Sequence changes in a nanobody against an archaeal threonyl-tRNA synthetase editing domain

The surface we are looking at lies on the editing domain of an archaeal threonyl-tRNA synthetase. It takes in stretches of two strands, the loops beside them and the end of a helix, and it is rich in glutamate and glutamine. The binder was a nanobody, and a script chose its replacements, each time working from the best design so far. Every structure and every outcome here came from computational prediction, and none was measured.

The target had this sequence: MRVLQLHCSEFGYEVKKETPVAEQPANPKEQQLEDVLVCFICYEKSDEGRTDEITKEFVENIKVDVSRIGCSSVLLYPYAHLSKNLGSPRRAKGFLNNLRQSLQKEGIEVHKSPFGWYKAFNLACIGHPLSEAYREF

The nanobody began as: EVQLVESGGGVVQPGGSLRLSCAASGSGFSIGTAYWYRQAAGIERELIATISRRGYTYYVDSVKGRFTISRDNSENTMYLQMNSLRAEDTGLYYCAAIIQISREYGEYWGQGTLVTVSS

Here is the predicted structure of the unmutated complex.
Amino acid sequence: MRVLQLHCSEFGYEVKKETPVAEQPANPKEQQLEDVLVCFICYEKSDEGRTDEITKEFVENIKVDVSRIGCSSVLLYPYAHLSKNLGSPRRAKGFLNNLRQSLQKEGIEVHKSPFGWYKAFNLACIGHPLSEAYREF
Amino acid sequence: EVQLVESGGGVVQPGGSLRLSCAASGSGFSIGTAYWYRQAAGIERELIATISRRGYTYYVDSVKGRFTISRDNSENTMYLQMNSLRAEDTGLYYCAAIIQISREYGEYWGQGTLVTVSS
Repeated sequence: MRVLQLHCSEFGYEVKKETPVAEQPANPKEQQLEDVLVCFICYEKSDEGRTDEITKEFVENIKVDVSRIGCSSVLLYPYAHLSKNLGSPRRAKGFLNNLRQSLQKEGIEVHKSPFGWYKAFNLACIGHPLSEAYREF
Repeated sequence: EVQLVESGGGVVQPGGSLRLSCAASGSGFSIGTAYWYRQAAGIERELIATISRRGYTYYVDSVKGRFTISRDNSENTMYLQMNSLRAEDTGLYYCAAIIQISREYGEYWGQGTLVTVSS
């Protein structure tokens, strides 16, 4: 799993066009968040069979990050462009739902954008020393 | 143990106004981001408005300038002021919220309140 993390003062998206693997319904179709840690997430083929391990590692990392930066919420944003070795869409959808639930159980307010939709987005990354991170799991 | 209860739905003429309320019952919780959704007959439930804990608001285009979401944290109540109502606003209106109980967040939904816009 590959993740690009950005602590944004503002982040918004709007779905534009579905792909063949689009999550239905696309809900919410649009959203605007403030003071959010945005996680661009790519689920990879090699993650299949390791889902519990990478979930635990990701959740522990996000708990530390949220504690250090003090953001209001986390956004899970499916982003297949981080890898050429993609996991199956069905497993990726289930994985992202499980990440959301796991983070919420740890006392983190979590949002998730619709899987499998082309989206327009805007962002304002804060630019402090901890505002950007890239991780592989 | 925490329940969201909508009220204020009813029948109204086009161009009329309604105010919906969503009260969170119970104790020992705090409300994070809250939402209003609507569902017309035969259509999927759609998000129409969002309000953050700090009062940051967001609206979908179909309701911008006509609807206003608000919250009263001391009363654990969210509101939707609906003005200039149209026939296409007819539907079942749900409140939802991300609510923290103890150290955990969870997603909570109301049962819905019916709004009918007809002459």

I number residues sequentially along each chain, without an antibody numbering scheme. At the outset, the prediction could not place the nanobody on the target with any confidence.

The first design carried Y58R, in the binder's CDR2, and it ranked worse than the start. An aromatic ring gave way to a flexible, positively charged side chain, which might seem a natural partner for an acidic surface. Neither version had a reliable placement, however, so there were no contacts to explain the result.

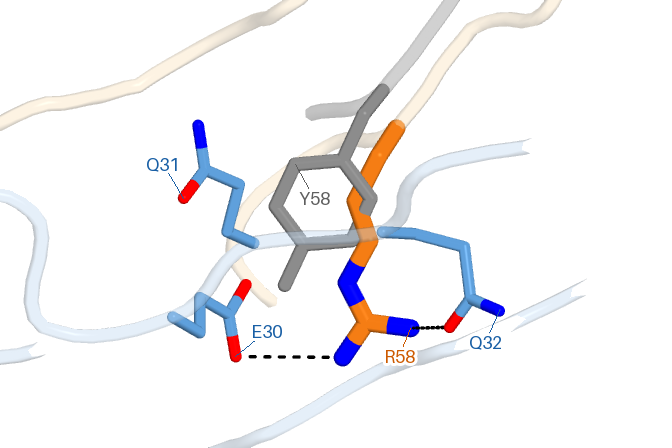
The binder's Y58R is shown near target Glu30, Gln31 and Gln32, with the old side chain in gray, the new one in orange and target residues in blue. The close-ups each come from a single predicted structure, whose polar contacts are dashed; the discussion ignores those that don't recur across predictions.

With E104L, in CDR3, the modelled interaction got weaker. This replacement exchanged a negative charge for a hydrophobic branch. The binder's position remained uncertain, leaving the cause unknown, and Glu104 stayed.

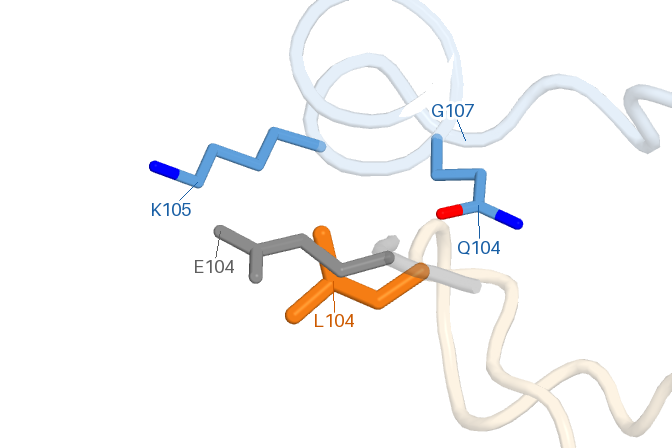
The binder's E104L is shown with target Gln104, Lys105 and Gly107.

The next design paired Y56N in CDR2 with Q100R in CDR3, and it ranked worse. It lost a ring in one loop and gained a positive charge in the other. With two changes and no trustworthy arrangement of the proteins, neither could be blamed individually. The start remained the best design so far.

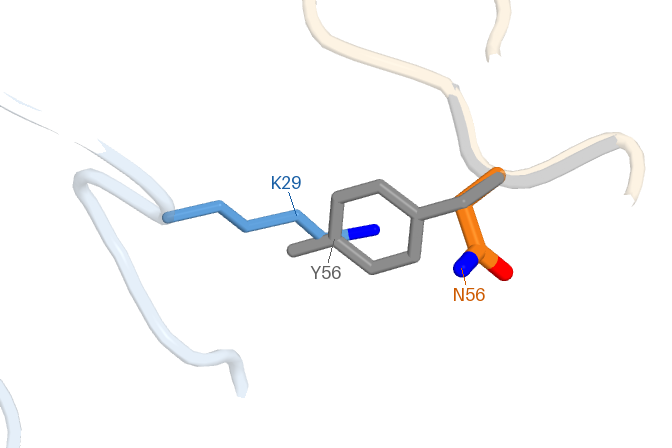
The binder's Y56N is shown near target Lys29, with the old binder laid onto the new pose.

Then came S52G, in CDR2, and the design ranked far better. The nanobody now took up a well-defined position, although its Gly52 made no consistent contact with the target. The benefit was therefore probably indirect. Glycine has no side chain and allows backbone angles that serine disfavors, so it may have made room for neighboring residues or let the loop settle differently. Gly52 was carried forward.

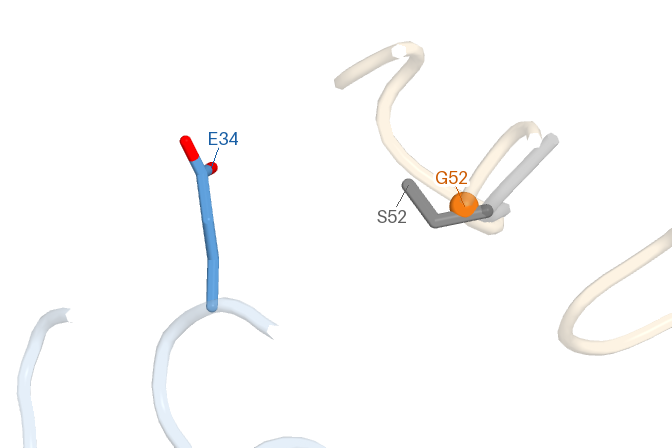
The binder's S52G is shown with target Glu34.

On that background, Y105F in CDR3 made the modelled interaction stronger. The binder's Tyr105 had formed a backbone-to-backbone hydrogen bond with target Gln104 and rested against target Gln104, Gly107, Ile108 and Glu109, where the helix runs into a loop. Phenylalanine kept all of this, so the contacts alone did not explain the gain. Since only the hydroxyl was removed, one reading is that this spot suited a ring with no polar group to accommodate. This became the best design so far.

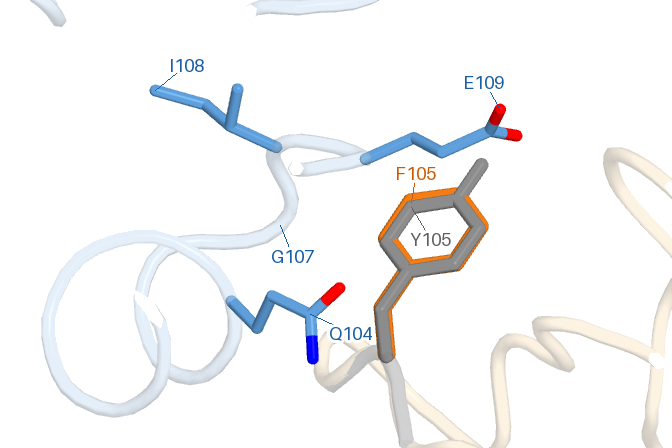
The binder's Y105F is shown among target Gln104, Gly107, Ile108 and Glu109.

At the same position, F105M ranked worse. Methionine preserved the backbone hydrogen bond to target Gln104 and touched the same residues as phenylalanine had. Both are hydrophobic, so the difference plausibly lay in shape, with a flexible chain covering this patch less well than a flat, rigid ring. The binder kept Phe105.

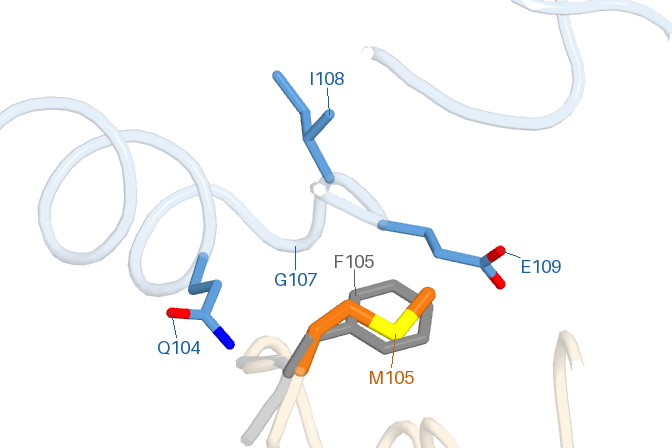
The binder's F105M is shown among target Gln104, Gly107, Ile108 and Glu109.

Two neighboring replacements in CDR1, G32D and T33A, made the modelled interaction much weaker. The binder's Gly32 had only grazed target Glu109, while its Thr33 had hydrogen-bonded to that glutamate through both backbone and side chain and leaned on target His111. Afterwards, the complex could no longer be placed reliably. Aspartate may have been repelled by Glu109, and alanine lacks threonine's hydroxyl, but this design could not separate the two effects.

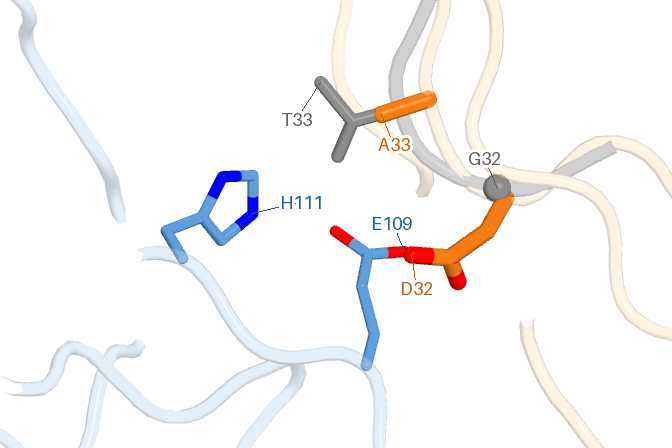
The binder's G32D and T33A are shown with target Glu109 and His111, with the variant laid onto the earlier design's pose.

Another CDR1 pair, G32Y with Y35N, ranked far worse. The binder's Tyr35 had made hydrogen bonds to target Gln31 and His111, one on each strand, whereas the variant had no dependable position at all. Asparagine may have been too short to span that distance, or a tyrosine in place of Gly32 may have crowded target Glu109. Neither replacement was kept.

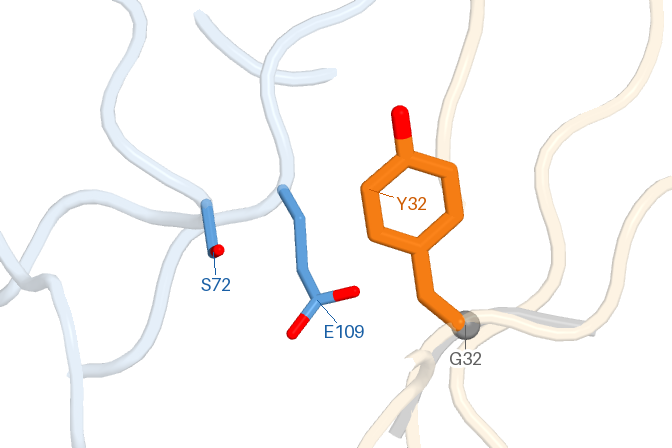
The binder's G32Y is shown with target Ser72 and Glu109, with the variant laid onto the earlier design's pose.

Back in CDR3, F105N weakened the modelled interaction greatly. Asparagine retained the backbone bond to target Gln104 and even added hydrogen bonds to the backbone of target Gly107 and Ile108. But it gave up the ring's packing against target Ile108 and Glu109. Polar groups must shed water to pair with each other, so new hydrogen bonds often bring little net gain, and here they apparently could not make up for the lost nonpolar surface.

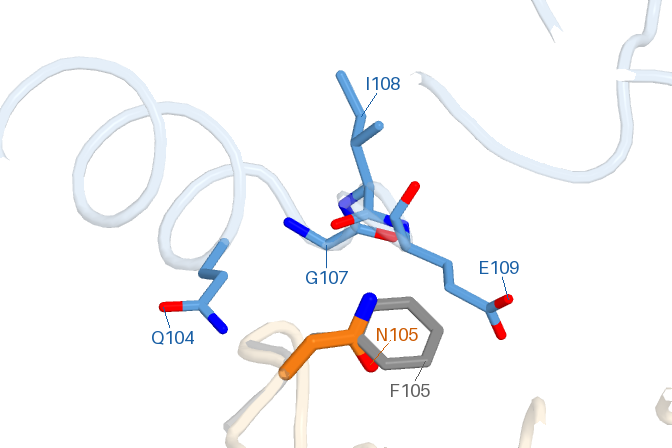
The binder's F105N is shown among target Gln104, Gly107, Ile108 and Glu109.

The design with F105L ranked far worse. Where phenylalanine had lain across the target's helix end and loop, leucine left the whole placement in doubt, so its own contacts could not be read. Taken with methionine, this suggested that hydrophobic character was not enough, and that the reach and flatness of the ring mattered.

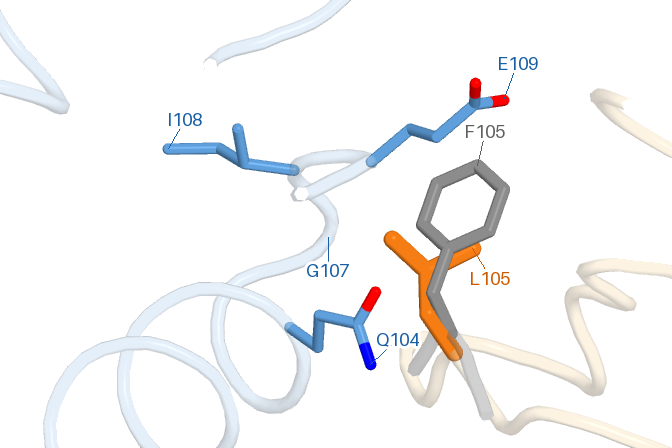
The binder's F105L is shown with target Gln104, Gly107, Ile108 and Glu109, with the variant laid onto the earlier design's pose.

Y56N then appeared on its own, and the modelled interaction got weaker. In CDR2, the binder's Tyr56 had rested against target Glu34, and asparagine did so too. The partner was unchanged, but a small amide probably covered less of it than the broad ring had. Tyr56 stayed.

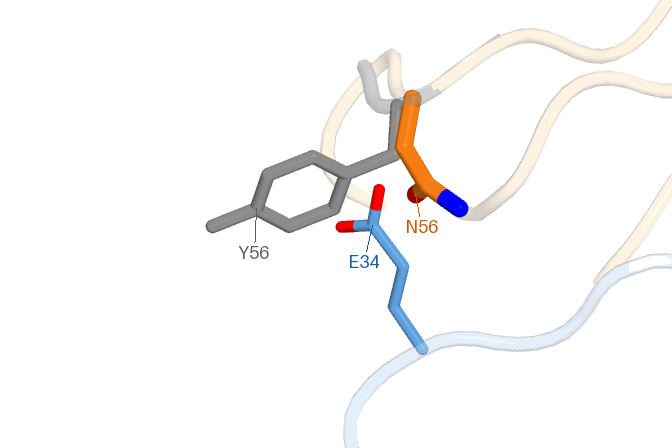
The binder's Y56N is shown beside target Glu34.

With T33I in CDR1, the design ranked far worse. The binder's Thr33 had supplied hydrogen bonds to target Glu109 and contact with target His111, and with isoleucine there was no convincing placement. Both side chains branch close to the backbone, but isoleucine is larger and has no hydroxyl. This single replacement showed that the position mattered in its own right, probably through the hydroxyl, which the earlier alanine had also lacked.

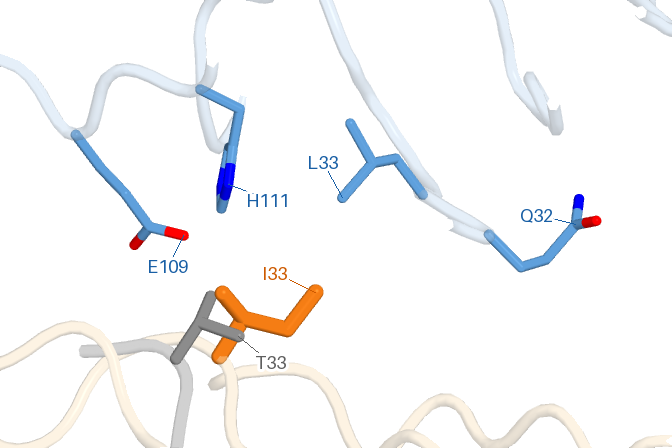
The binder's T33I is shown with target Gln32, Leu33, Glu109 and His111.

Combining Y35L in CDR1 with Y58T in CDR2 left the modelled interaction much weaker. The binder's Tyr58 had hydrogen-bonded to target Glu30 and lain against target Glu30 and Gln32, while its Tyr35 had reached target Gln31 and His111. Without them, the prediction found no secure position. Leucine cannot form side-chain hydrogen bonds and threonine holds its hydroxyl on a very short arm, so either or both could have been responsible.

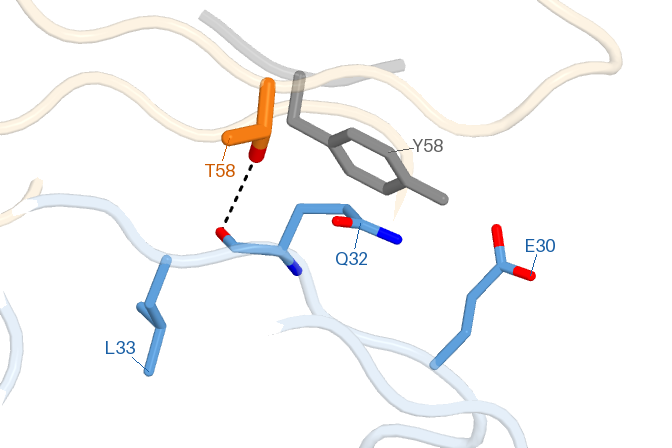
The binder's Y58T is shown with target Glu30, Gln32 and Leu33.

The same positions were changed to give Y35N with Y58K, and that design ranked far worse. Again a defined interface, with both tyrosines hydrogen-bonded to the target's strands, gave way to an uncertain one. Offering lysine to the nearby target glutamates did not rescue the pair, though the share of each replacement remained unknown. Both tyrosines were retained.

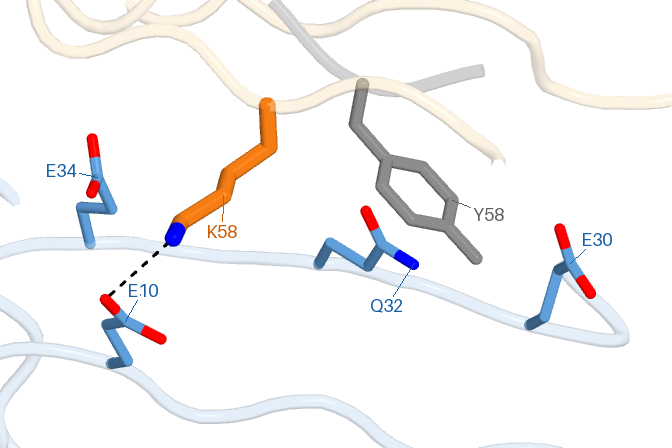
The binder's Y58K is shown with target Glu10, Glu30, Gln32 and Glu34.

Next was Y56R in CDR2, and the modelled interaction became far weaker. Arginine still lay against target Glu34, as tyrosine had, and it added salt bridges to target Glu10 and Glu34. Those contacts looked favorable and did not account for the loss. Exposed salt bridges can be worth little, and since asparagine had also fared worse here, the likelier lesson was that this position preferred the tyrosine ring.

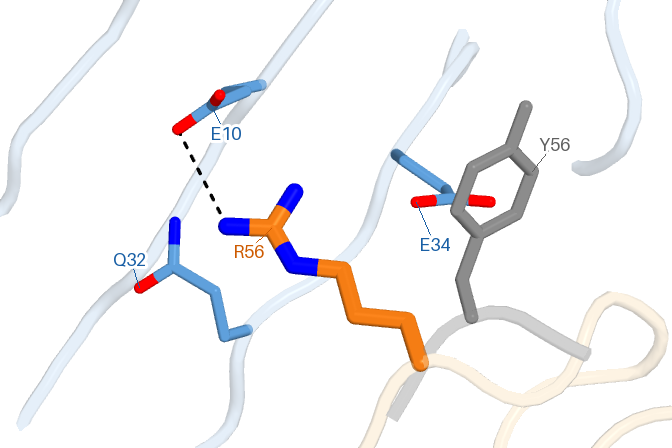
The binder's Y56R is shown with target Glu10, Gln32 and Glu34.

In CDR3, I98N came together with R103N, and the design ranked better. The binder's Ile98 had touched target Glu109 and His111, while Asn98 touched only Glu109. At binder position 103, the backbone-to-backbone hydrogen bond with target Gly107 survived the change of side chain. Elsewhere, the binder's Tyr35 lost its hydrogen bond to target Gln31. So the contacts offered no explanation for the gain. Small polar side chains may have suited these surroundings or the shape of the loop, but neither replacement could take the credit alone. Both were kept.

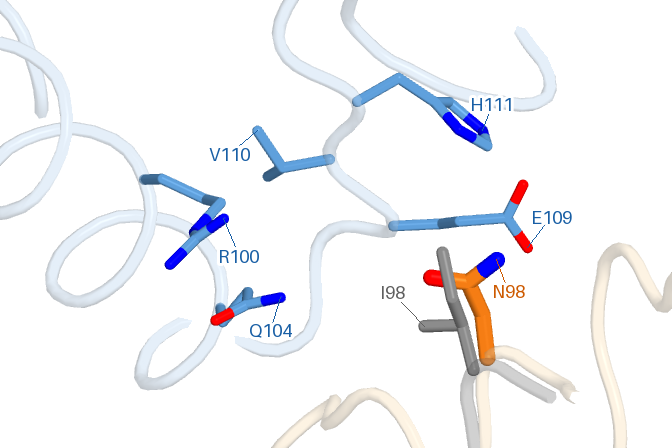
The binder's I98N is shown with target Arg100, Gln104, Glu109, Val110 and His111.

That design was the best overall. It carried S52G, I98N, R103N and Y105F, ranked far better than the start and had a confidently predicted interface.

Its sequence was: EVQLVESGGGVVQPGGSLRLSCAASGSGFSIGTAYWYRQAAGIERELIATIGRRGYTYYVDSVKGRFTISRDNSENTMYLQMNSLRAEDTGLYYCAANIQISNEFGEYWGQGTLVTVSS

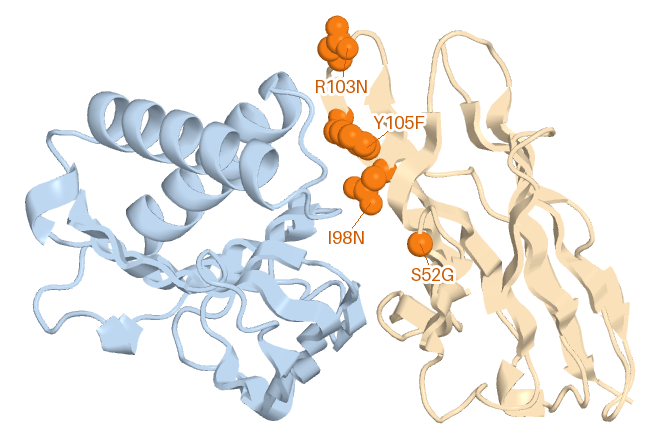
The whole final complex is shown with the target in pale blue, the binder in pale orange and the side chains that differ from the start as orange spheres.

So what did this target want from a binder? At the target's helix end and the loop after it, the predictions favored a CDR3 held by backbone hydrogen bonds, from binder position 103 to target Gly107 and from binder position 105 to target Gln104. They favored a flat, nonpolar ring at binder position 105, where phenylalanine outranked tyrosine, methionine, leucine and asparagine. They also preferred asparagines at binder positions 98 and 103, judged only as a pair, while the binder's Glu104 rested against target Lys105.

In CDR1 and CDR2, the predictions favored a small hydroxyl-bearing Thr33 facing target Glu109, and a glycine at binder position 52 despite its lack of steady contact. Along the target's strands they favored the binder's tyrosines: Tyr35 hydrogen-bonded to target His111, Tyr56 lay on target Gln32 and Glu34, and Tyr58 hydrogen-bonded to target Glu30 and lay on target Gln32. The case for the binder's Tyr35, like that for its Gly32, rested only on paired replacements.

Around these, the binder's Arg54 formed salt bridges with target Glu34 and Asp35 and a hydrogen bond with target Ser72. From the framework, Glu44 paired with target Lys29, Leu47 met target Pro28, and Val60 met target Glu30. None of these binder positions was varied, so their preferences remained open.

What the predictions advised against was removing the hydroxyl at binder position 33, or trading the interface rings for smaller, more flexible or positively charged side chains. Even on this acidic surface, designs that gained salt bridges or hydrogen bonds at the cost of a ring had a weaker modelled interaction.